A phenylalanine sits on a helix of the target, a Rap1a immunity protein domain-containing protein from Rhizobacter sp. Root404. Alanines and valines surround its ring, with charged side chains nearby. The binder is a 117-residue nanobody.

Target: MHTNFDVESMIKNQIAAAIALLASNAVHAGFITGNELHDMYDKAPAHATAYVLGVFDTYATMRSCYVPSGVTGAQVSDVVRAFLKASPAVRHKPANELVRAISEEAWPCYGKKYEYPPYVPPK

Starting nanobody: QVQLQESGGGLVQPGGSLRLSCAASGSIGSIISMGWYRQAPGKQRELVAAILLEDITNYADSVKGRFTISRDNAKNTVYLQMNSLKPEDTAVYYCTAKLSLDSPRYWGQGTQVTVSS

Backbone model:
Amino acid sequence: MHTNFDVESMIKNQIAAAIALLASNAVHAGFITGNELHDMYDKAPAHATAYVLGVFDTYATMRSCYVPSGVTGAQVSDVVRAFLKASPAVRHKPANELVRAISEEAWPCYGKKYEYPPYVPPK
Amino acid sequence: QVQLQESGGGLVQPGGSLRLSCAASGSIGSIISMGWYRQAPGKQRELVAAILLEDITNYADSVKGRFTISRDNAKNTVYLQMNSLKPEDTAVYYCTAKLSLDSPRYWGQGTQVTVSS
Repeated sequence: MHTNFDVESMIKNQIAAAIALLASNAVHAGFITGNELHDMYDKAPAHATAYVLGVFDTYATMRSCYVPSGVTGAQVSDVVRAFLKASPAVRHKPANELVRAISEEAWPCYGKKYEYPPYVPPK
Repeated sequence: QVQLQESGGGLVQPGGSLRLSCAASGSIGSIISMGWYRQAPGKQRELVAAILLEDITNYADSVKGRFTISRDNAKNTVYLQMNSLKPEDTAVYYCTAKLSLDSPRYWGQGTQVTVSS
């Protein structure tokens, strides 16, 4: 008699969904801070690199920027890790915003036709 | 408020050398990035060199092997050693700095470098 059999299945689905949501929040973009990304470099470096490269690729495409020839994904990730280590005061900020700011600092979009160099300095 | 003061520009013959300096002063806690841009007449401003954190450097391809950026953190000063200068290096050179990832970018007033016979 399986009148209540769907409850077991629904509980398993809810547990699986909860585990997937927790795992997604632990390793995926949108909901992690610079602190969490910094810790992720120690505990799950492949996940940290994948997160960083996903954000970097998206940002570079949206700005129509390019990275100089020969820059590798590992190099991009290493630069992000170094900036996070050196910048504890801002790590509470969203990790995707930090990756964007670091990428702009390391590889500014020079020579593009719109709003990347030349820049009008503030007074 | 941060001020950047460039020095070391001038007139030099092709093949010569100059050393630019830029000192940051004012309300400075830390500086994550210092660097140099240049702008020649009729051209867009371009990155020349940047030094990030303590020693991560980035150079424009046109200056690699000829220019060296360095920084003295105790003096909040960045240097650009320019060797083997060419007429195409003629430009106004602007110092730039950022204090943190979320701070504004500060600019100096510029210093003229002229490479001419």

Numbering runs sequentially along each chain, with no antibody scheme. Nothing here is measured in a lab: structures and outcomes alike are computed.

At the start, the nanobody's Ile32 (CDR1), Leu52 and Leu53 (CDR2) and Leu101 (CDR3) gather around that ring, the target's Phe83. The nanobody's Ser33 and Arg105 engage target Glu105, and its Asp102 pairs with target Lys93. This design is the current lead until a variant beats it.

The first variant combines L53I, I56N and R105F, which are predicted to hurt binding badly. No reliable pose emerges. Binder Arg105 formed a salt bridge with target Glu105 that phenylalanine cannot make, though the CDR2 mutations may also matter.

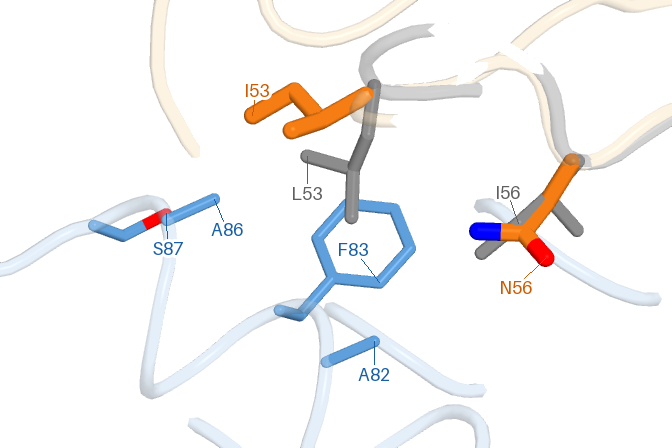
L53I and I56N laid onto the earlier pose near target Ala82, Phe83 and Ala86, with old side chains gray, new ones orange and target residues blue. These views use one predicted model apiece and draw its polar contacts as dashes; some don't hold up in repeat predictions, and the text doesn't count them.

I32L, S33E and D102L produce much weaker predicted binding, with no dependable pose. Glutamate puts a negative charge where binder Ser33 hydrogen-bonded to the acidic target Glu105, and leucine cannot pair with target Lys93. Either could be costly.

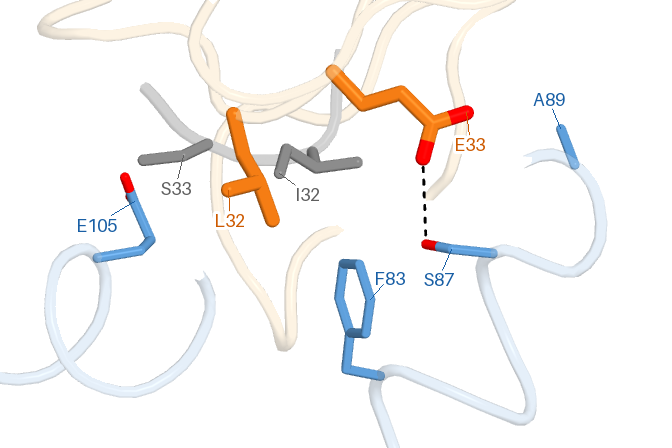
I32L and S33E near target Phe83 and Glu105.

Applied together, L53V and Y59F are predicted to be beneficial, and this variant becomes the current lead. Binder Val53 keeps leucine's contacts with target Ala82, Phe83 and Ala86, while binder Glu54 and Ile56 now rest against target Ala82 and Val79, respectively. The shorter side chain may let CDR2 settle closer. Position 59 makes no steady contact either way, but its contribution cannot be separated.

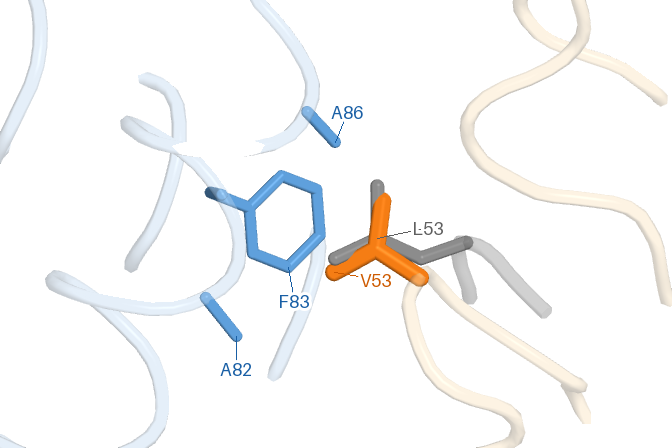
L53V beside target Ala82, Phe83 and Ala86.

A variant with I32Y, I56R and D102Y should come out far behind the current lead. Binder Tyr32 leaves target Phe83 for Ala86 and Ser87, binder Arg56 forms a salt bridge with target Asp78, and binder Tyr102 spreads over target Val90, Lys93, Leu98 and Ala101. Meanwhile, binder Ser33 sits less snugly against target Glu105. New contacts at the edges may not repay disruption at the center.

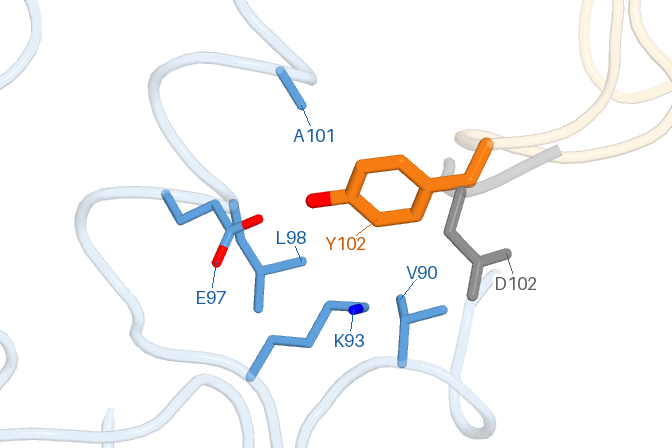
D102Y among target Val90, Lys93, Leu98 and Ala101.

E54N, N58Y and K98Y do heavy damage to predicted binding, and the nanobody cannot be placed with confidence. Binder Asn58 hydrogen-bonded to the backbone of target Ala106, and Lys98 lay against target Glu105. Tyrosines may be too bulky in these spots.

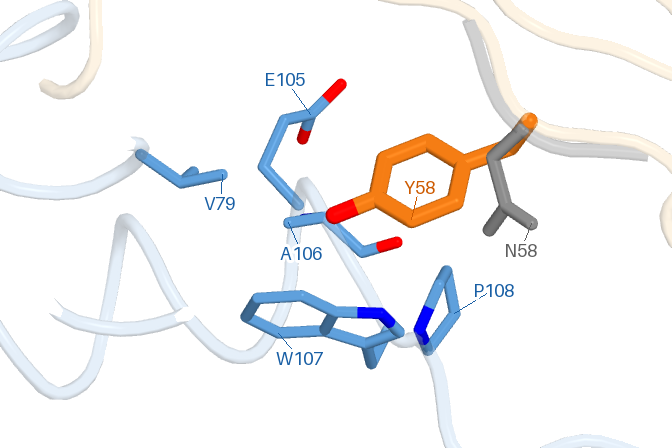
N58Y laid onto the earlier pose near target Ala106, Trp107 and Pro108.

What I32Y, S33R and L52K yield is far weaker modelled binding and an uncertain pose. Arginine might seem a natural partner for target Glu105, but it is much longer than the serine it replaces. Lysine also brings a charge to where binder Leu52 covered the nonpolar target Phe83 and Ala106.

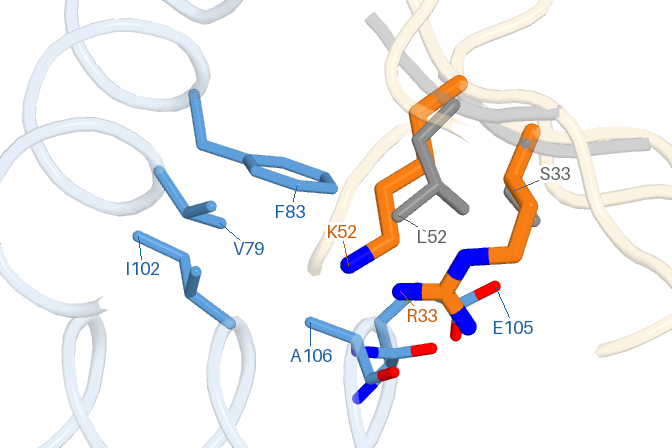
L52K and S33R laid onto the earlier pose near target Phe83, Glu105 and Ala106.

S33G, V53G and L101I are predicted to be strongly detrimental, leaving no trustworthy pose. The glycines remove the hydroxyl that bonded to target Glu105 and the side chain that covered target Ala82, Phe83 and Ala86. Isoleucine also reshapes binder position 101, whose leucine nestled among target Phe83, Val90, Ala101 and Ile102.

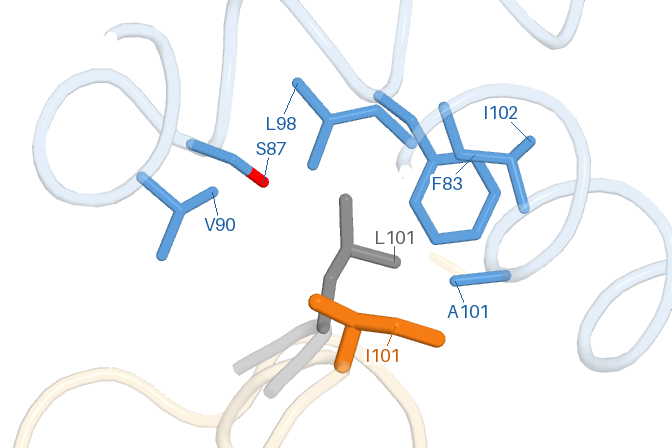
L101I laid onto the earlier pose among target Phe83, Val90, Ala101 and Ile102.

If I32L, V53L and L99V are tested together, they should trail the current lead by a wide margin. Binder Leu32 still meets target Phe83, and position 99 makes no steady contact before or after. Leu53 loses target Ala86, however, and binder Glu54 loses target Ala82. That fits a preference for something compact at 53, although such small shifts hardly explain so large a drop.

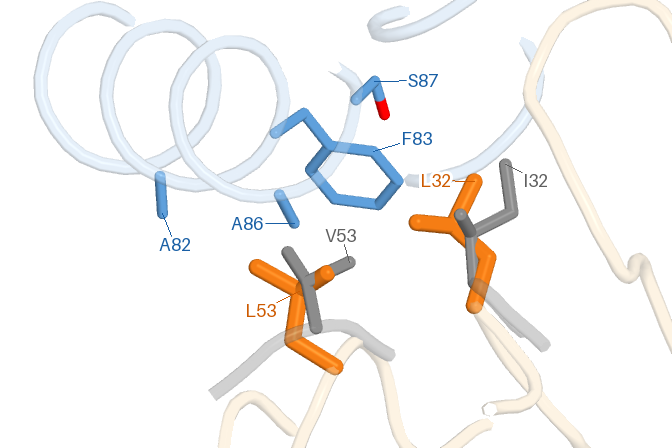
V53L and I32L beside target Ala82, Phe83 and Ala86.

D102L and R105P hurt predicted binding severely, and no convincing pose remains. CDR3 gives up both its acid next to target Lys93 and its salt bridge to target Glu105. Proline may also distort the loop.

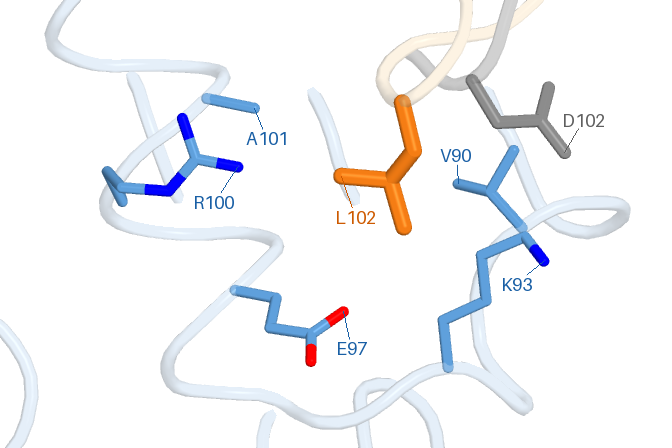
D102L near target Val90 and Lys93.

L52R, L101F and D102L produce much weaker computed binding, again without a reliable pose. Two binder leucines that touched target Phe83 become a charged residue and a larger ring, and the acid near target Lys93 is removed. The blame cannot be divided among them.

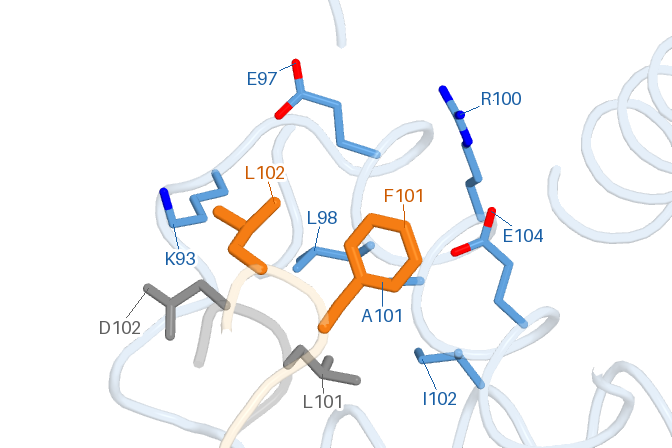
L101F and D102L laid onto the earlier pose near target Lys93, Leu98, Ala101 and Ile102.

The pair S33L and L101F is predicted to be very unfavorable, with the pose unresolved. Leucine cannot hydrogen-bond to target Glu105 as binder Ser33 did, and phenylalanine may crowd the hollow that binder Leu101 occupied beside target Phe83.

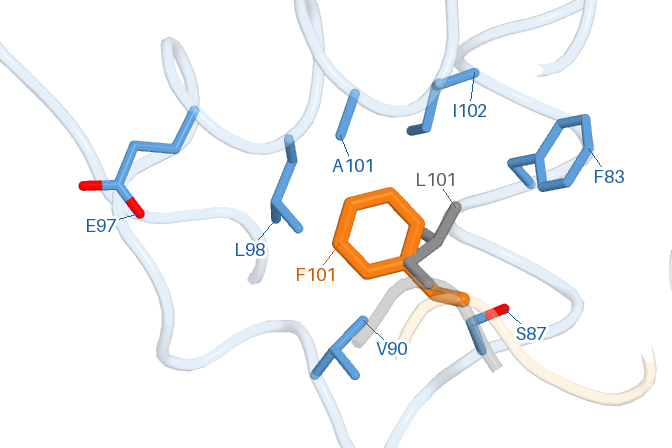
L101F among target Phe83, Val90, Ala101 and Ile102.

G29T, V53P and D102E should come out ahead, and all three carry forward into the current lead. Binder Pro53 keeps valine's contacts with target Ala82, Phe83 and Ala86, and may stiffen CDR2. Where Asp102 only lay against target Lys93, the longer Glu102 forms a salt bridge with it and reaches target Val90, which binder Leu101 lets go. Binder Glu54 also pairs with target Lys85, and binder Asp61 bonds to the backbone of target Ser69. Thr29 has no steady target contact, and no single mutation can claim the gain.

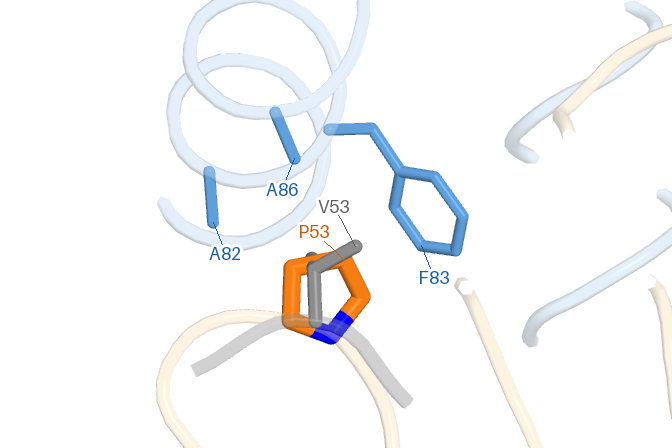
V53P against target Ala82, Phe83 and Ala86.

I32L, N58V and K98N set predicted binding back a long way. Binder Leu32 keeps target Phe83 and trades Ala86 for Ile102, while binder Asn98 gains a hydrogen bond to target Glu105. Val58 touches target Ala106 but cannot make asparagine's bond to its backbone. Binder Leu52 also slips off target Phe83, and binder Leu101 off target Ile102. The lost bond may have helped keep CDR2 seated.

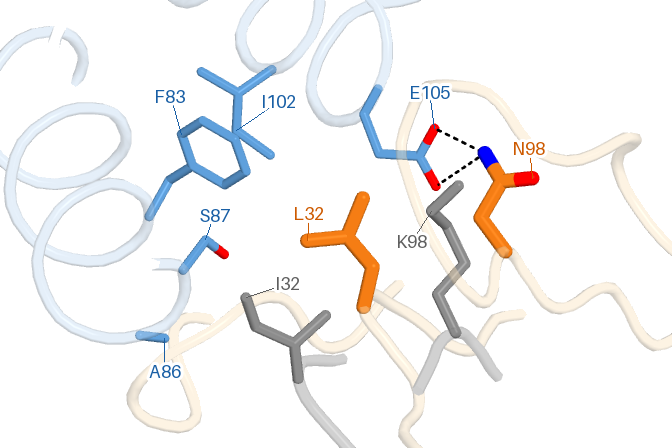
I32L and K98N near target Phe83, Ile102 and Glu105.

With S33H, P53I and E102D, the result is far weaker predicted binding and no credible pose. The binder residues facing target Glu105 and Ala82 both grow, while the acid that reached target Val90 and Lys93 shortens. Crowding and lost reach are both plausible causes.

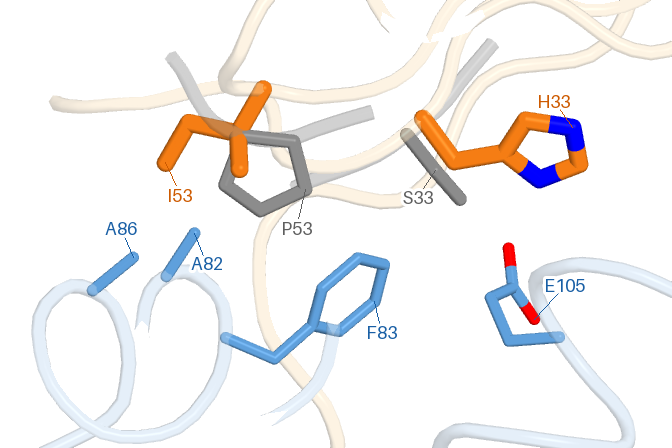
P53I and S33H near target Ala82, Phe83, Ala86 and Glu105.

Applied to the current lead, I32L, S33T and N58T are predicted to benefit binding, and they are kept. Binder Thr33 preserves serine's hydrogen bond to target Glu105 and adds contact with target Phe83, presumably through its extra methyl group. Thr58 retains the bond to the target's Ala106 backbone. Leu32 holds target Phe83 but releases Ala86, and binder Tyr37 and Lys98 lose contact with target Pro108 and Glu105, respectively. I32L also appears in three losing variants, so its partners seem to matter more than it does.

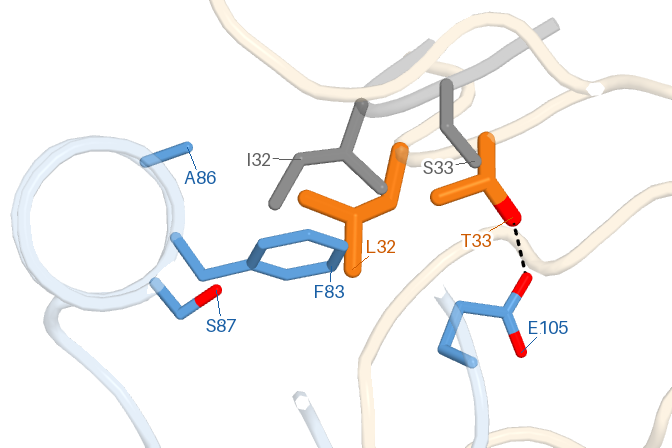
I32L and S33T beside target Phe83, Ala86 and Glu105.

A variant carrying P53D and E102D is expected to fall far behind. Binder Asp53 makes no steady contact where proline covered a nonpolar patch, and neighboring Glu54 loses target Ala82 and its salt bridge with target Lys85. Binder Asp102 still pairs with target Lys93 but no longer reaches Val90. The charge at 53 looks the likelier culprit, though it is not tested alone.

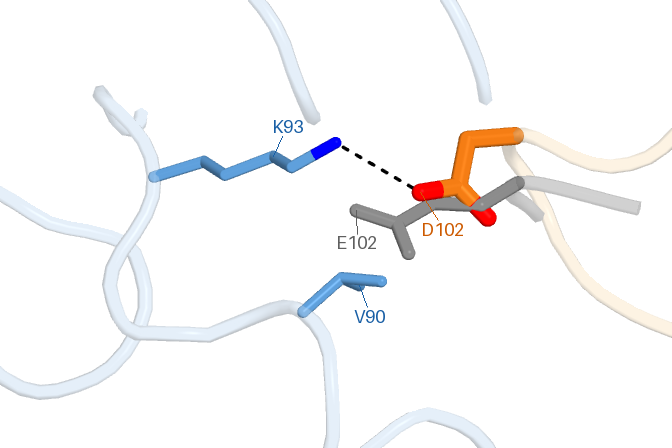
E102D near target Val90 and Lys93.

The best design overall is the variant that introduces I32L, S33T and N58T. Relative to the start, it carries G29T, I32L, S33T, L53P, N58T, Y59F and D102E. It has a confidently modelled interface and is predicted to bind far better.

Final nanobody: QVQLQESGGGLVQPGGSLRLSCAASGSITSILTMGWYRQAPGKQRELVAAILPEDITTFADSVKGRFTISRDNAKNTVYLQMNSLKPEDTAVYYCTAKLSLESPRYWGQGTQVTVSS

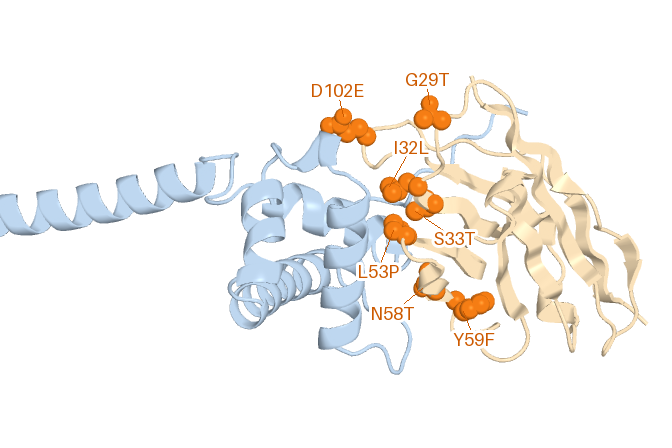
The whole final complex, with the target pale blue, the binder pale orange and side chains that differ from the start as orange spheres.

The predictions favor a snug aliphatic cover for target Phe83, with leucine at binder positions 52 and 101 and leucine or isoleucine at 32. Position 53 does best with a compact nonpolar residue, proline or valine, against target Ala82, Phe83 and Ala86.

Around that core, the predictions favor a small hydroxyl side chain at binder position 33 and arginine at 105, both serving target Glu105. Position 58 suits threonine or asparagine, which can bond to the target's Ala106 backbone. Glutamates at binder positions 54 and 102 pair with target Lys85 and Lys93, respectively.

These preferences are inferred from combined mutations, as are the things to avoid: aromatic rings at binder positions 32 and 101, charges at 52 and 53, glycine or bulky residues at 33 and 53, and hydrophobic replacements for the polar partners at 58, 102 and 105.